# Substitutions in an antibody Fv against a chalcone isomerase domain-containing protein

Target, a chalcone isomerase domain-containing protein from Rhodocyclales: MSIISSSAVHKALSAFALLLAVTFAGASTWQTPDLLGGRDAGWRMVGEGQMRWLGFRIYDASLWATDDAAPTDGAFALEIRYHRDIASTRLVDTSLDEMRRLGVAEESRIEAWRDDLEAAFPDVVSGDVIVGVREADGSAVFYHRGERTVRIEDADFADAFFAIWLDERTREPGLREALLGRGDDG

Starting Fv: VH: QVQLVQSGAEVKKPGSSVKVSCKASGGNFKKSYISWVRQAPGQGLEWMGGILPRIGNRNYAQKFQGRVTITADESTSTAYMELSSLRSEDTAVYYCARSDIIQYDDEDEYTGGIAIWGQGTTVTVSS VL: QSALTQPASVSASPGQSITISCTGTSSDVETYLQISWYQQHPGKAPKLLIFDVNKRPSGVSHRFSGSKSGNTASLTISGLQAEDEADYYCSSLTDDDTYVFGTGTKVTVL

Computed backbone of the complex, before any changes:
């Protein structure tokens, strides 16, 4: 009874626990400020909200910024925690469509950003987190599950991308207000 | 205007599978939600699941998890529902139905209810 | 888990008003989102009457109205007419991202 399951389980758990401790610490304990120098570097949550489509929860989002900056005046980060499995091609196509609707640039320029978006967005599963960072120098840096996917040194891309959530003409004005810390009035 | 047309009636044996199609004409198929709802003879409406074609995401009622597969083909504006391991109690009319973002009271946009329904597909499961 | 219970039948005479209740089994009132109501005549597909608790789609008579209090939604049909004889279902998107339909109510016009 006890010897077979207990001994094999203990050895497996010990080896597995060692491997899980390494991956678990990396995967389960990070937060968006930890990617960016922590709260000691001035990072704080500005606001948070939820994106729904036809009533369904698609993702939770939060906006982080450094102290005393308006969210768009300095460095900021957008954290997205997905509730759905979404293919990279769908994330990319949706982003391009929203950029087109907002008129952020000429069509040929928007389509040229497809490669940048493909580098930024892998396939996601429910529970996955993507963080997009607008750095002070205008670069966009992306993380998936706490690991950097790409750095894009194109300020026009960064402005266009974050406009999807933060422009006054966003498809989701309630989410914009929540991300900017104003959603409780709405 | 917007119309959902389903494939024709099916007679199936227990243990087999059925795949019902639902072709949309008009409207923006990509930006809608397609539900599948069934109704056994003399019974109420039973939601089975649905799909958001824009992102390919699918939701299933727990009762049908593992037996139902819902897919969509944007190029033909067609949704599909496949139900496997059929039993006699799966005899029902199967509807596809569609929800959209709508404008209500001027310019505000809301998630509408399940507003557009197909004509239904009768599936009979008998030995 | 989450279910919506309706009375099995309601009857009234032409010109009267009726109210159909739709009560959730979950004690958490936020479980039931976007309550909607459907009318179904025999042999026909359901027709949306009310969405988001109390909103009428274009083309639906003002005789139909909806409300909600706690975990109970209500559909009121005023000025009952013969063509209102049908089955009526409530429905909700639940907080687990699924839909549920109510048990259904047969309305008989006497």
């Amino acid at each position: 009874m006890s010897i077979i399951s207990s001994s094999a389980v203990h050895k497996a758990l010990s080896a597995f626990a060692l491997l899980l401790a390494v991956t678990f610490a990396g995967a389960s304990t990070w937060q968006t400020p930890d990617l960016l120098g922590g709260r000691d570097a001035g990072w704080r949550m500005v606001g948070e909200g939820q994106m729904r489509w036809l009533g369904f929860r698609i993702y939770d989002a939060s906006l982080w910024a450094t102290d005393d900056a308006a969210p768009t005046d300095g460095a900021f980060a957008l954290e997205i925690r997905y509730h759905r499995d979404i293919a990279s091609t769908r994330l990319v196509d949706t982003s391009l469509d929203e950029m087109r609707r907002l008129g952020v640039a000429e069509e040929s320029r928007i389509e040229a950003w497809r490669d940048d978006l493909e580098a930024a967005f892998p396939d996601v599963v429910s529970g996955d987190v993507i963080v997009g960072v607008r750095e002070a120098d205008g670069s966009a840096v992306f993380y998936h599950r706490g690991e950097r996917t790409v750095r894009i040194e194109d300020a026009d891309f960064a402005d266009a991308f974050f406009a999807i959530w933060l422009d006054e003409r966003t498809r989701e004005p309630g989410l914009r207000e929540a991300l900017l810390g104003r959603g409780d009035d709405g | 205007q917007v119309q959902l047309v389903q494939s024709g009636a099916e007679v199936k044996k227990p243990g087999s599978s059925v795949k019902v199609s639902c072709k949309a004409s008009g409207g923006n198929f990509k930006k809608s939600y397609i539900s599948w709802v069934r109704q056994a003879p003399g019974q109420g409406l039973e939601w089975m699941g649905g799909i958001l074609p824009r992102i390919g995401n699918r939701n299933y009622a727990q009762k049908f998890q593992g037996r139902v597969t819902i897919t969509a083909d944007e190029s033909t504006s067609t949704a599909y529902m496949e139900l496997s391991s059929l039993r006699s109690e799966d005899t029902a009319v199967y509807y596809c139905a569609r929800s959209d973002i709508i404008q209500y009271d001027d310019e505000d946009e809301y998630t509408g209810g399940i507003a557009i329904w197909g004509q239904g597909t009768t599936v009979t499961v008998s030995s | 888990q989450s279910a919506l219970t309706q009375p099995a039948s309601v009857s009234a005479s032409p010109g009267q008003s009726i109210t159909i209740s739709c009560t959730g089994t979950s004690s958490d009132v936020e479980t039931y989102l976007q309550i909607s109501w459907y009318q179904q005549h025999p042999g026909k597909a359901p027709k949306l009457l009310i969405f988001d608790v109390n909103k009428r789609p274009s083309g639906v008579s003002h005789r139909f109205s909806g409300s909600k209090s706690g975990n109970t939604a209500s559909l009121t049909i005023s000025g009952l007419q013969a063509e209102d004889e049908a089955d009526y279902y409530c429905s909700s998107l639940t907080d687990d991202d699924t839909y549920v339909f109510g048990t259904g109510t047969k309305v008989t016009v006497l």

Binder residues are marked heavy or light and numbered sequentially along each chain; residues without a chain name belong to the target.

The site centred on a strand and loop running from W53 to I58, whose exposed hydrophobic side chains met both antibody chains. Around it lay a loop carrying R84, D85 and I86, a helix carrying R90, T94 and D97, and another loop carrying R171. None of these designs was made or assayed, so every structure and outcome is a computed prediction.

Each step was built on, and compared with, the baseline: the best design up to that point.

## Step 1: heavy R58M/I101P, light D96T

Heavy I101, in CDR-H3, rested against W53 and L54. Heavy R58 had no steady contact, and light D96 only grazed R57. The computed result was tighter binding, and all three substitutions entered the baseline.

Heavy P101 kept the same hydrophobic partners, while heavy M58 and light T96 made no lasting contact. Heavy N57 gained a hydrogen bond to the D85 backbone, and heavy R54 lost its backbone hydrogen bond to R90. Proline may have stiffened the loop in a useful shape, but no substitution could be credited separately.

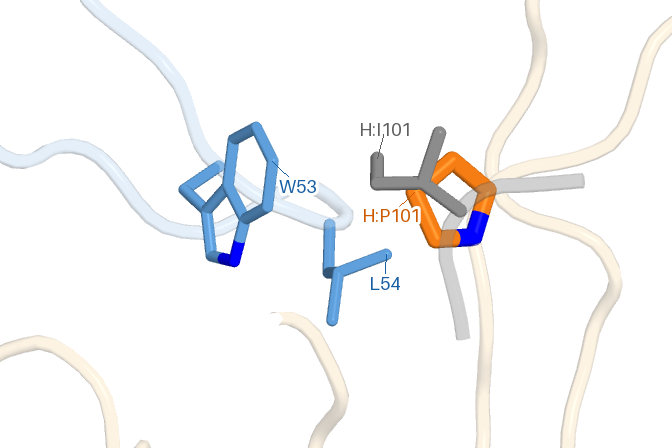
Heavy I101P beside W53 and L54, with the old side chain gray, the new one orange and target residues blue. Only one of the repeated predictions is pictured each time, with dashes for its possible hydrogen bonds; some don't hold up in repeat predictions, and the text doesn't count them.

## Step 2: heavy Y33Q/I55P/N59S

Heavy Y33 lay against F56, heavy I55 lay against I58 and I86, and heavy N59 brushed F56 and R84. The variant was predicted to be a far worse binder and was dropped.

It could not be placed reliably on the target. Glutamine would remove an aromatic partner of F56, and proline could distort CDR-H2; either might have contributed.

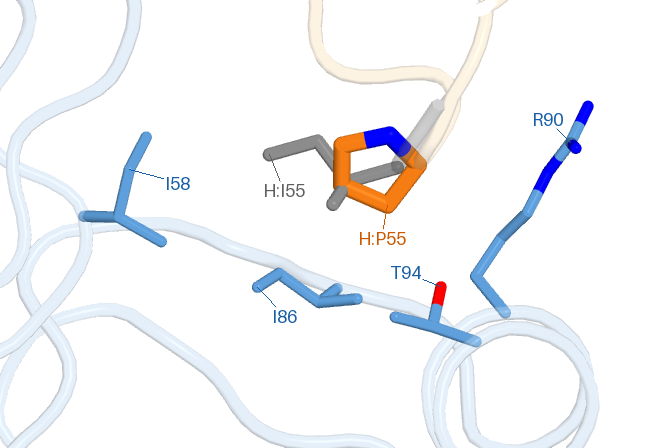
Heavy I55P with I58, I86, R90 and T94.

## Step 3: heavy P53I

Heavy P53, in CDR-H2, formed a backbone hydrogen bond to R90. Under P53I, the modelled interface became stronger, and the substitution was carried forward.

Heavy I53 kept that bond without adding side-chain contacts. Heavy R54 recovered its backbone bond to R90, heavy L52 settled against L54, and heavy E109 reached W53. The benefit therefore seemed indirect, perhaps because removing the proline ring let the loop seat better.

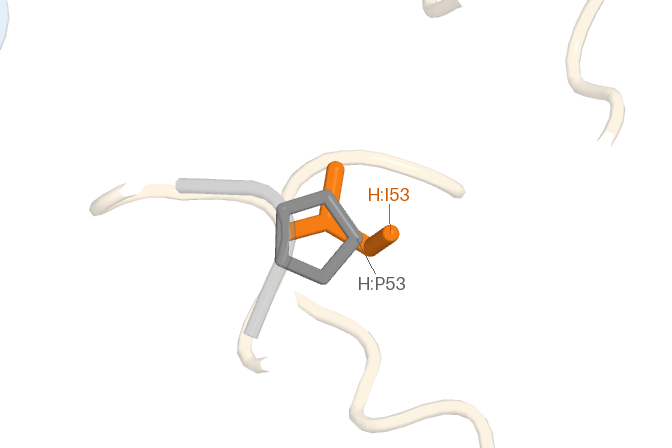
Heavy P53I, with no target residue near enough to be drawn.

## Step 4: heavy S99D/D100N, light L33I

Heavy S99 and heavy D100 skimmed L54, and light L33 skimmed R52. This combination worsened predicted binding and was not kept.

None of the new residues held a steady contact. The pose shifted, heavy P101 came away from W53 and L54, and heavy E109 left W53. The residues at the base of CDR-H3 may have been supporting the loop, although light L33I could not be ruled out.

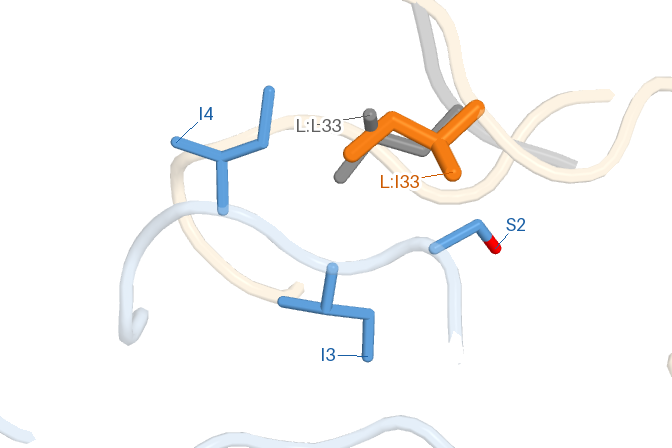
Light L33I with S2, I3 and I4.

## Step 5: heavy K31S/I55S, light L93Y

Heavy K31 leaned on W53 but sat near the like-charged R171. Heavy I55 contacted I86, and light L93 covered G55 and F56. Computed binding was much weaker, so the baseline stood.

No dependable pose emerged. The serines offered less nonpolar surface to W53 and I86, and tyrosine may have crowded the turn at G55. Any relief of the repulsion from R171 was apparently outweighed.

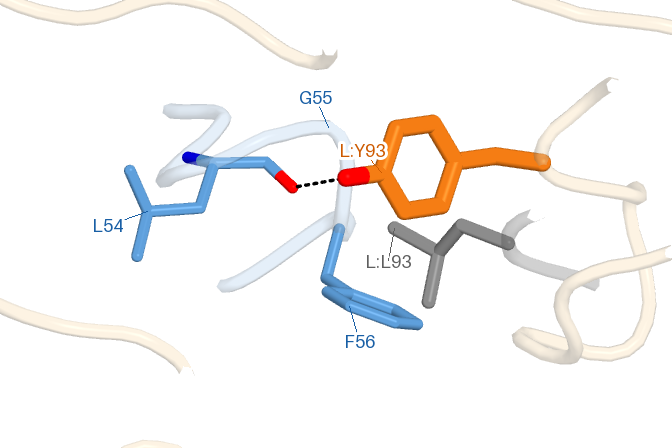
Light L93Y with L54, G55 and F56.

## Step 6: heavy S32E/N57G, light Y99F

Heavy S32 grazed L54, and light Y99 contacted F56. Heavy N57 lay along R84 and hydrogen-bonded to both R84 and the D85 backbone. The variant was expected to bind far worse than the baseline and was set aside.

Heavy E32 and light F99 kept their predecessors' contacts, but heavy G57 only brushed the R84–I86 loop. The pose moved: heavy L52 and heavy R54 met W53, heavy I55 traded I86 for I58, and heavy K30 lost its salt bridge to D97. Loss of the asparagine's hydrogen bonds was the likeliest cause, though this step did not isolate it.

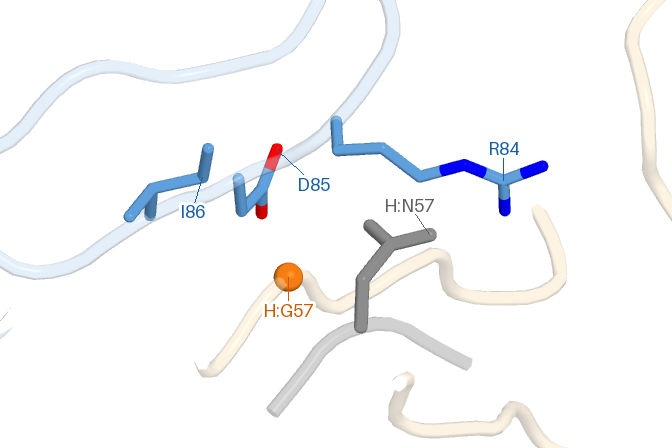
Heavy N57G with R84, D85 and I86.

## Step 7: heavy I55V/N59S/E109F

Heavy I55 contacted I86, and heavy N59 lightly touched F56 and R84. Heavy E109 lay against W53 and R171, forming a salt bridge with the latter. With these substitutions the predicted interface weakened, and they were discarded.

Heavy V55 still reached I86, while heavy S59 made no steady contact. Heavy F109 rested on R171 but could not pair with its charge. In a shifted pose, new contacts formed around W53, but heavy R54 lost its bond to R90 and light Y99 left F56. The missing salt bridge was one plausible cost.

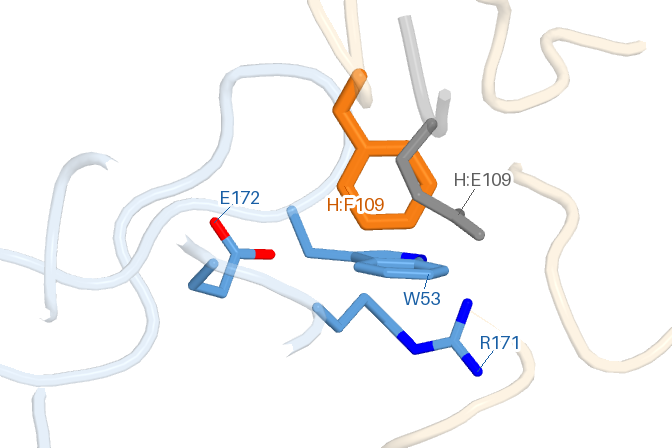
Heavy E109F with W53, R171 and E172.

## Step 8: heavy N57G

Here heavy N57, with its hydrogen bonds to R84 and the D85 backbone, was changed alone. The substitution greatly worsened modelled binding and was rejected.

Glycine scarcely reached the loop, and the rearrangement of step 6 recurred, including loss of the salt bridge between heavy K30 and D97. N57G was thus enough to account for that earlier result. The asparagine amide, which can both donate and accept hydrogen bonds, probably held CDR-H2 in register.

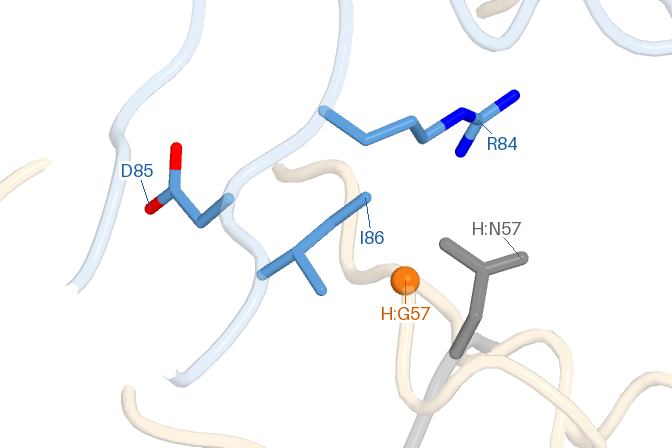
Heavy N57G, as a single substitution, with R84, D85 and I86.

## Step 9: heavy I55K/T111I, light D97F

Heavy I55 rested on I86 and heavy T111 on L54. Light D97 touched F56 and formed salt bridges with R57 and R84. The calculation gave far weaker binding, leaving the baseline unchanged.

The variant had no convincing pose. Phenylalanine removed a negative charge between target arginines, while lysine brought a positive charge to a hydrophobic spot near R84 and R90. Both looked unfavourable, but their effects were not separated.

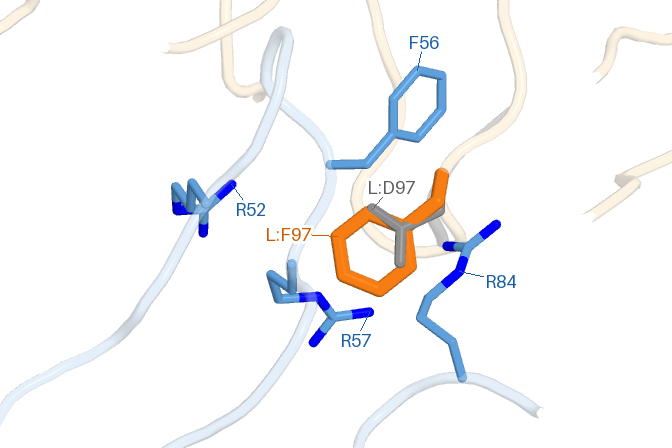
Light D97F with R52, F56, R57 and R84.

## Step 10: heavy D108E

Heavy D108, in CDR-H3, had no lasting contact with the target. The variant was predicted to bind about as well as the baseline, which was retained.

Heavy E108 also stayed clear. Heavy Y110 picked up L54 as heavy L52 and heavy T111 released it, and heavy E109 left W53. A slightly longer acid outside the interface apparently mattered little.

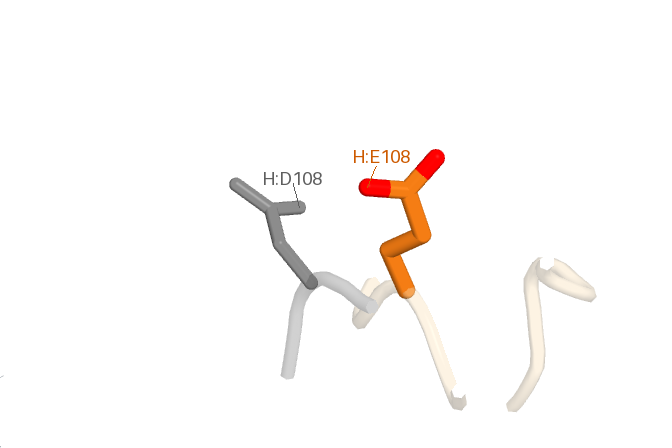
Heavy D108E, with no target residue close enough to be shown.

## Step 11: heavy I53Y/N57Q/S99P

Heavy I53 bonded to R90 through its backbone, heavy N57 hydrogen-bonded to R84 and D85, and heavy S99 grazed L54. Under these substitutions the modelled interface became much weaker, and none was kept.

Heavy Y53 kept the backbone bond and leaned on R90, and heavy P99 met L54. Heavy Q57 touched R84 but made neither hydrogen bond. The pose shifted, separating heavy K31 from W53 and heavy R54 from R90. Together with the glycine result, this suggested that heavy position 57 needed an amide of asparagine's exact reach.

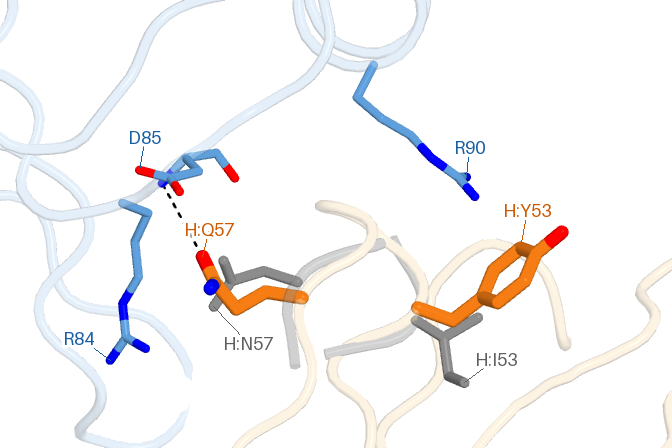
Heavy N57Q and heavy I53Y with R84, D85 and R90.

## Step 12: heavy L52G, light L33F/D95N

Heavy L52 sat against L54 and F56, light L33 brushed R52, and light D95 made a backbone hydrogen bond to R57. This set sharply worsened predicted binding and was abandoned.

No trustworthy pose was found. Glycine would leave a gap over the central hydrophobic patch, and light D95N removed a negative charge near R57. The share due to each substitution remained unknown.

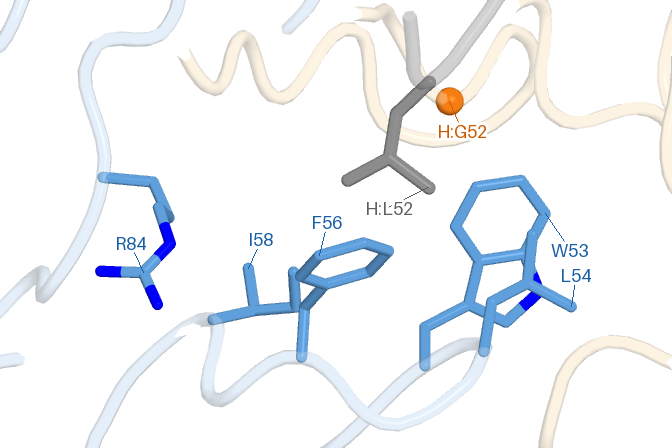
Heavy L52G with W53, L54, F56, I58 and R84.

## Step 13: heavy R54E/N57K/N59V

Heavy R54 had a backbone bond to R90 and a salt bridge to D97, but lay near the like-charged R171. Heavy N57 held R84 and D85, and heavy N59 skimmed F56 and R84. Computed binding fell steeply, and the baseline stayed.

The complex could not be modelled with confidence. Lysine probably disrupted the asparagine's hydrogen bonds while confronting R84 with a positive charge. Glutamate may also have been repelled by D97.

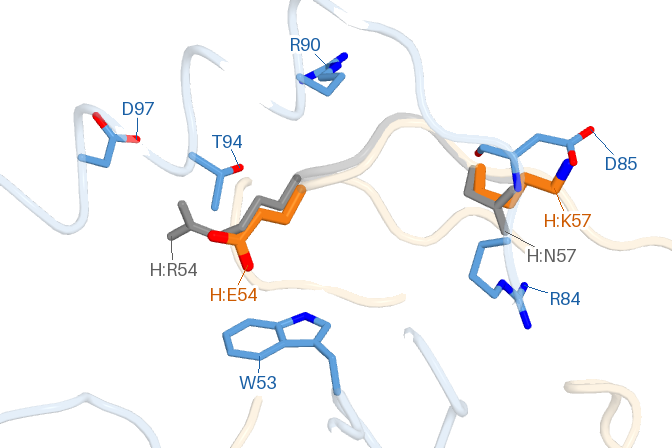
Heavy R54E and heavy N57K with W53, R84, D85, R90, T94 and D97.

## Step 14: heavy K31D/R54I/Y110H

Heavy K31 contacted W53, and heavy R54 engaged R90 and D97; both held positive charges near R171. Heavy Y110 had no steady contact. The variant was predicted to be a better binder and became the baseline.

Heavy D31 stayed against W53, added a backbone hydrogen bond to it, and formed a salt bridge with R171. Heavy I54 gave up the arginine's polar contacts and lay on W53, while heavy H110 remained free. As the pose shifted, heavy L52 moved from L54 to W53, heavy I55 reached R84, and heavy E109 left W53. Turning repulsion at R171 into attraction was a likely reason, although no substitution was tried alone.

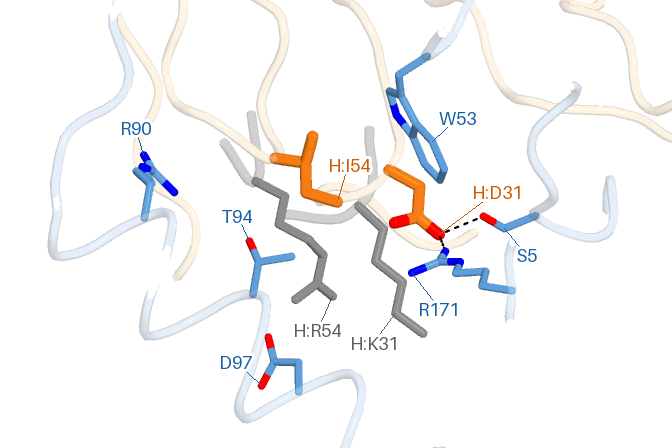
Heavy K31D and heavy R54I with S5, W53, R90, T94, D97 and R171.

## The final design

The step 14 variant was the best overall, with a confidently modelled interface and far better predicted binding than the start. It carried heavy K31D/P53I/R54I/R58M/I101P/Y110H and light D96T.

Final Fv: VH: QVQLVQSGAEVKKPGSSVKVSCKASGGNFKDSYISWVRQAPGQGLEWMGGILIIIGNMNYAQKFQGRVTITADESTSTAYMELSSLRSEDTAVYYCARSDPIQYDDEDEHTGGIAIWGQGTTVTVSS VL: QSALTQPASVSASPGQSITISCTGTSSDVETYLQISWYQQHPGKAPKLLIFDVNKRPSGVSHRFSGSKSGNTASLTISGLQAEDEADYYCSSLTDTDTYVFGTGTKVTVL

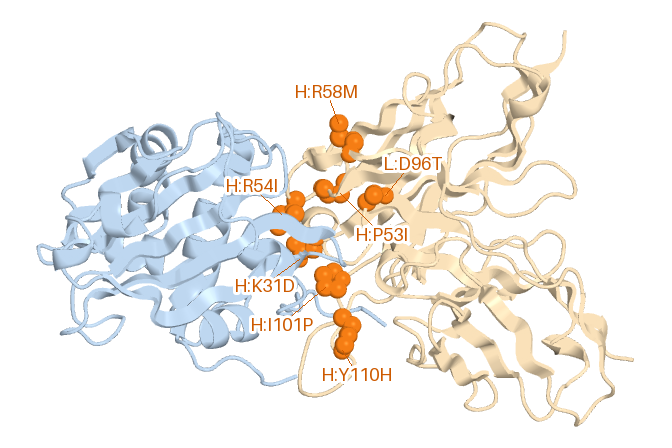
The final complex, with the target pale blue, the binder pale orange and side chains that differ from the start as orange spheres.

## What this target wants from a binder

The predictions favoured nonpolar cover over W53, L54 and F56, supplied by heavy Y33, L52, I54, P101 and T111 and by light L93 and Y99. They also favoured an aliphatic side chain at heavy 55, against I86.

Around that core, the favoured design matched the target's charges: heavy D31 with R171, heavy framework E74 with R90, light D97 with R84, and heavy K30 with the target's D97. Single substitutions gave the clearest evidence. Asparagine at heavy 57, hydrogen-bonded to R84, far outperformed glycine, and isoleucine was preferred to proline at heavy 53, whose backbone bonded to R90.

The predictions argued most firmly against replacing heavy N57. Less certainly, because the substitutions came in groups, they disfavoured stripping hydrophobic side chains from the core, removing acids that faced target arginines, and placing positive charge near R84 or R171.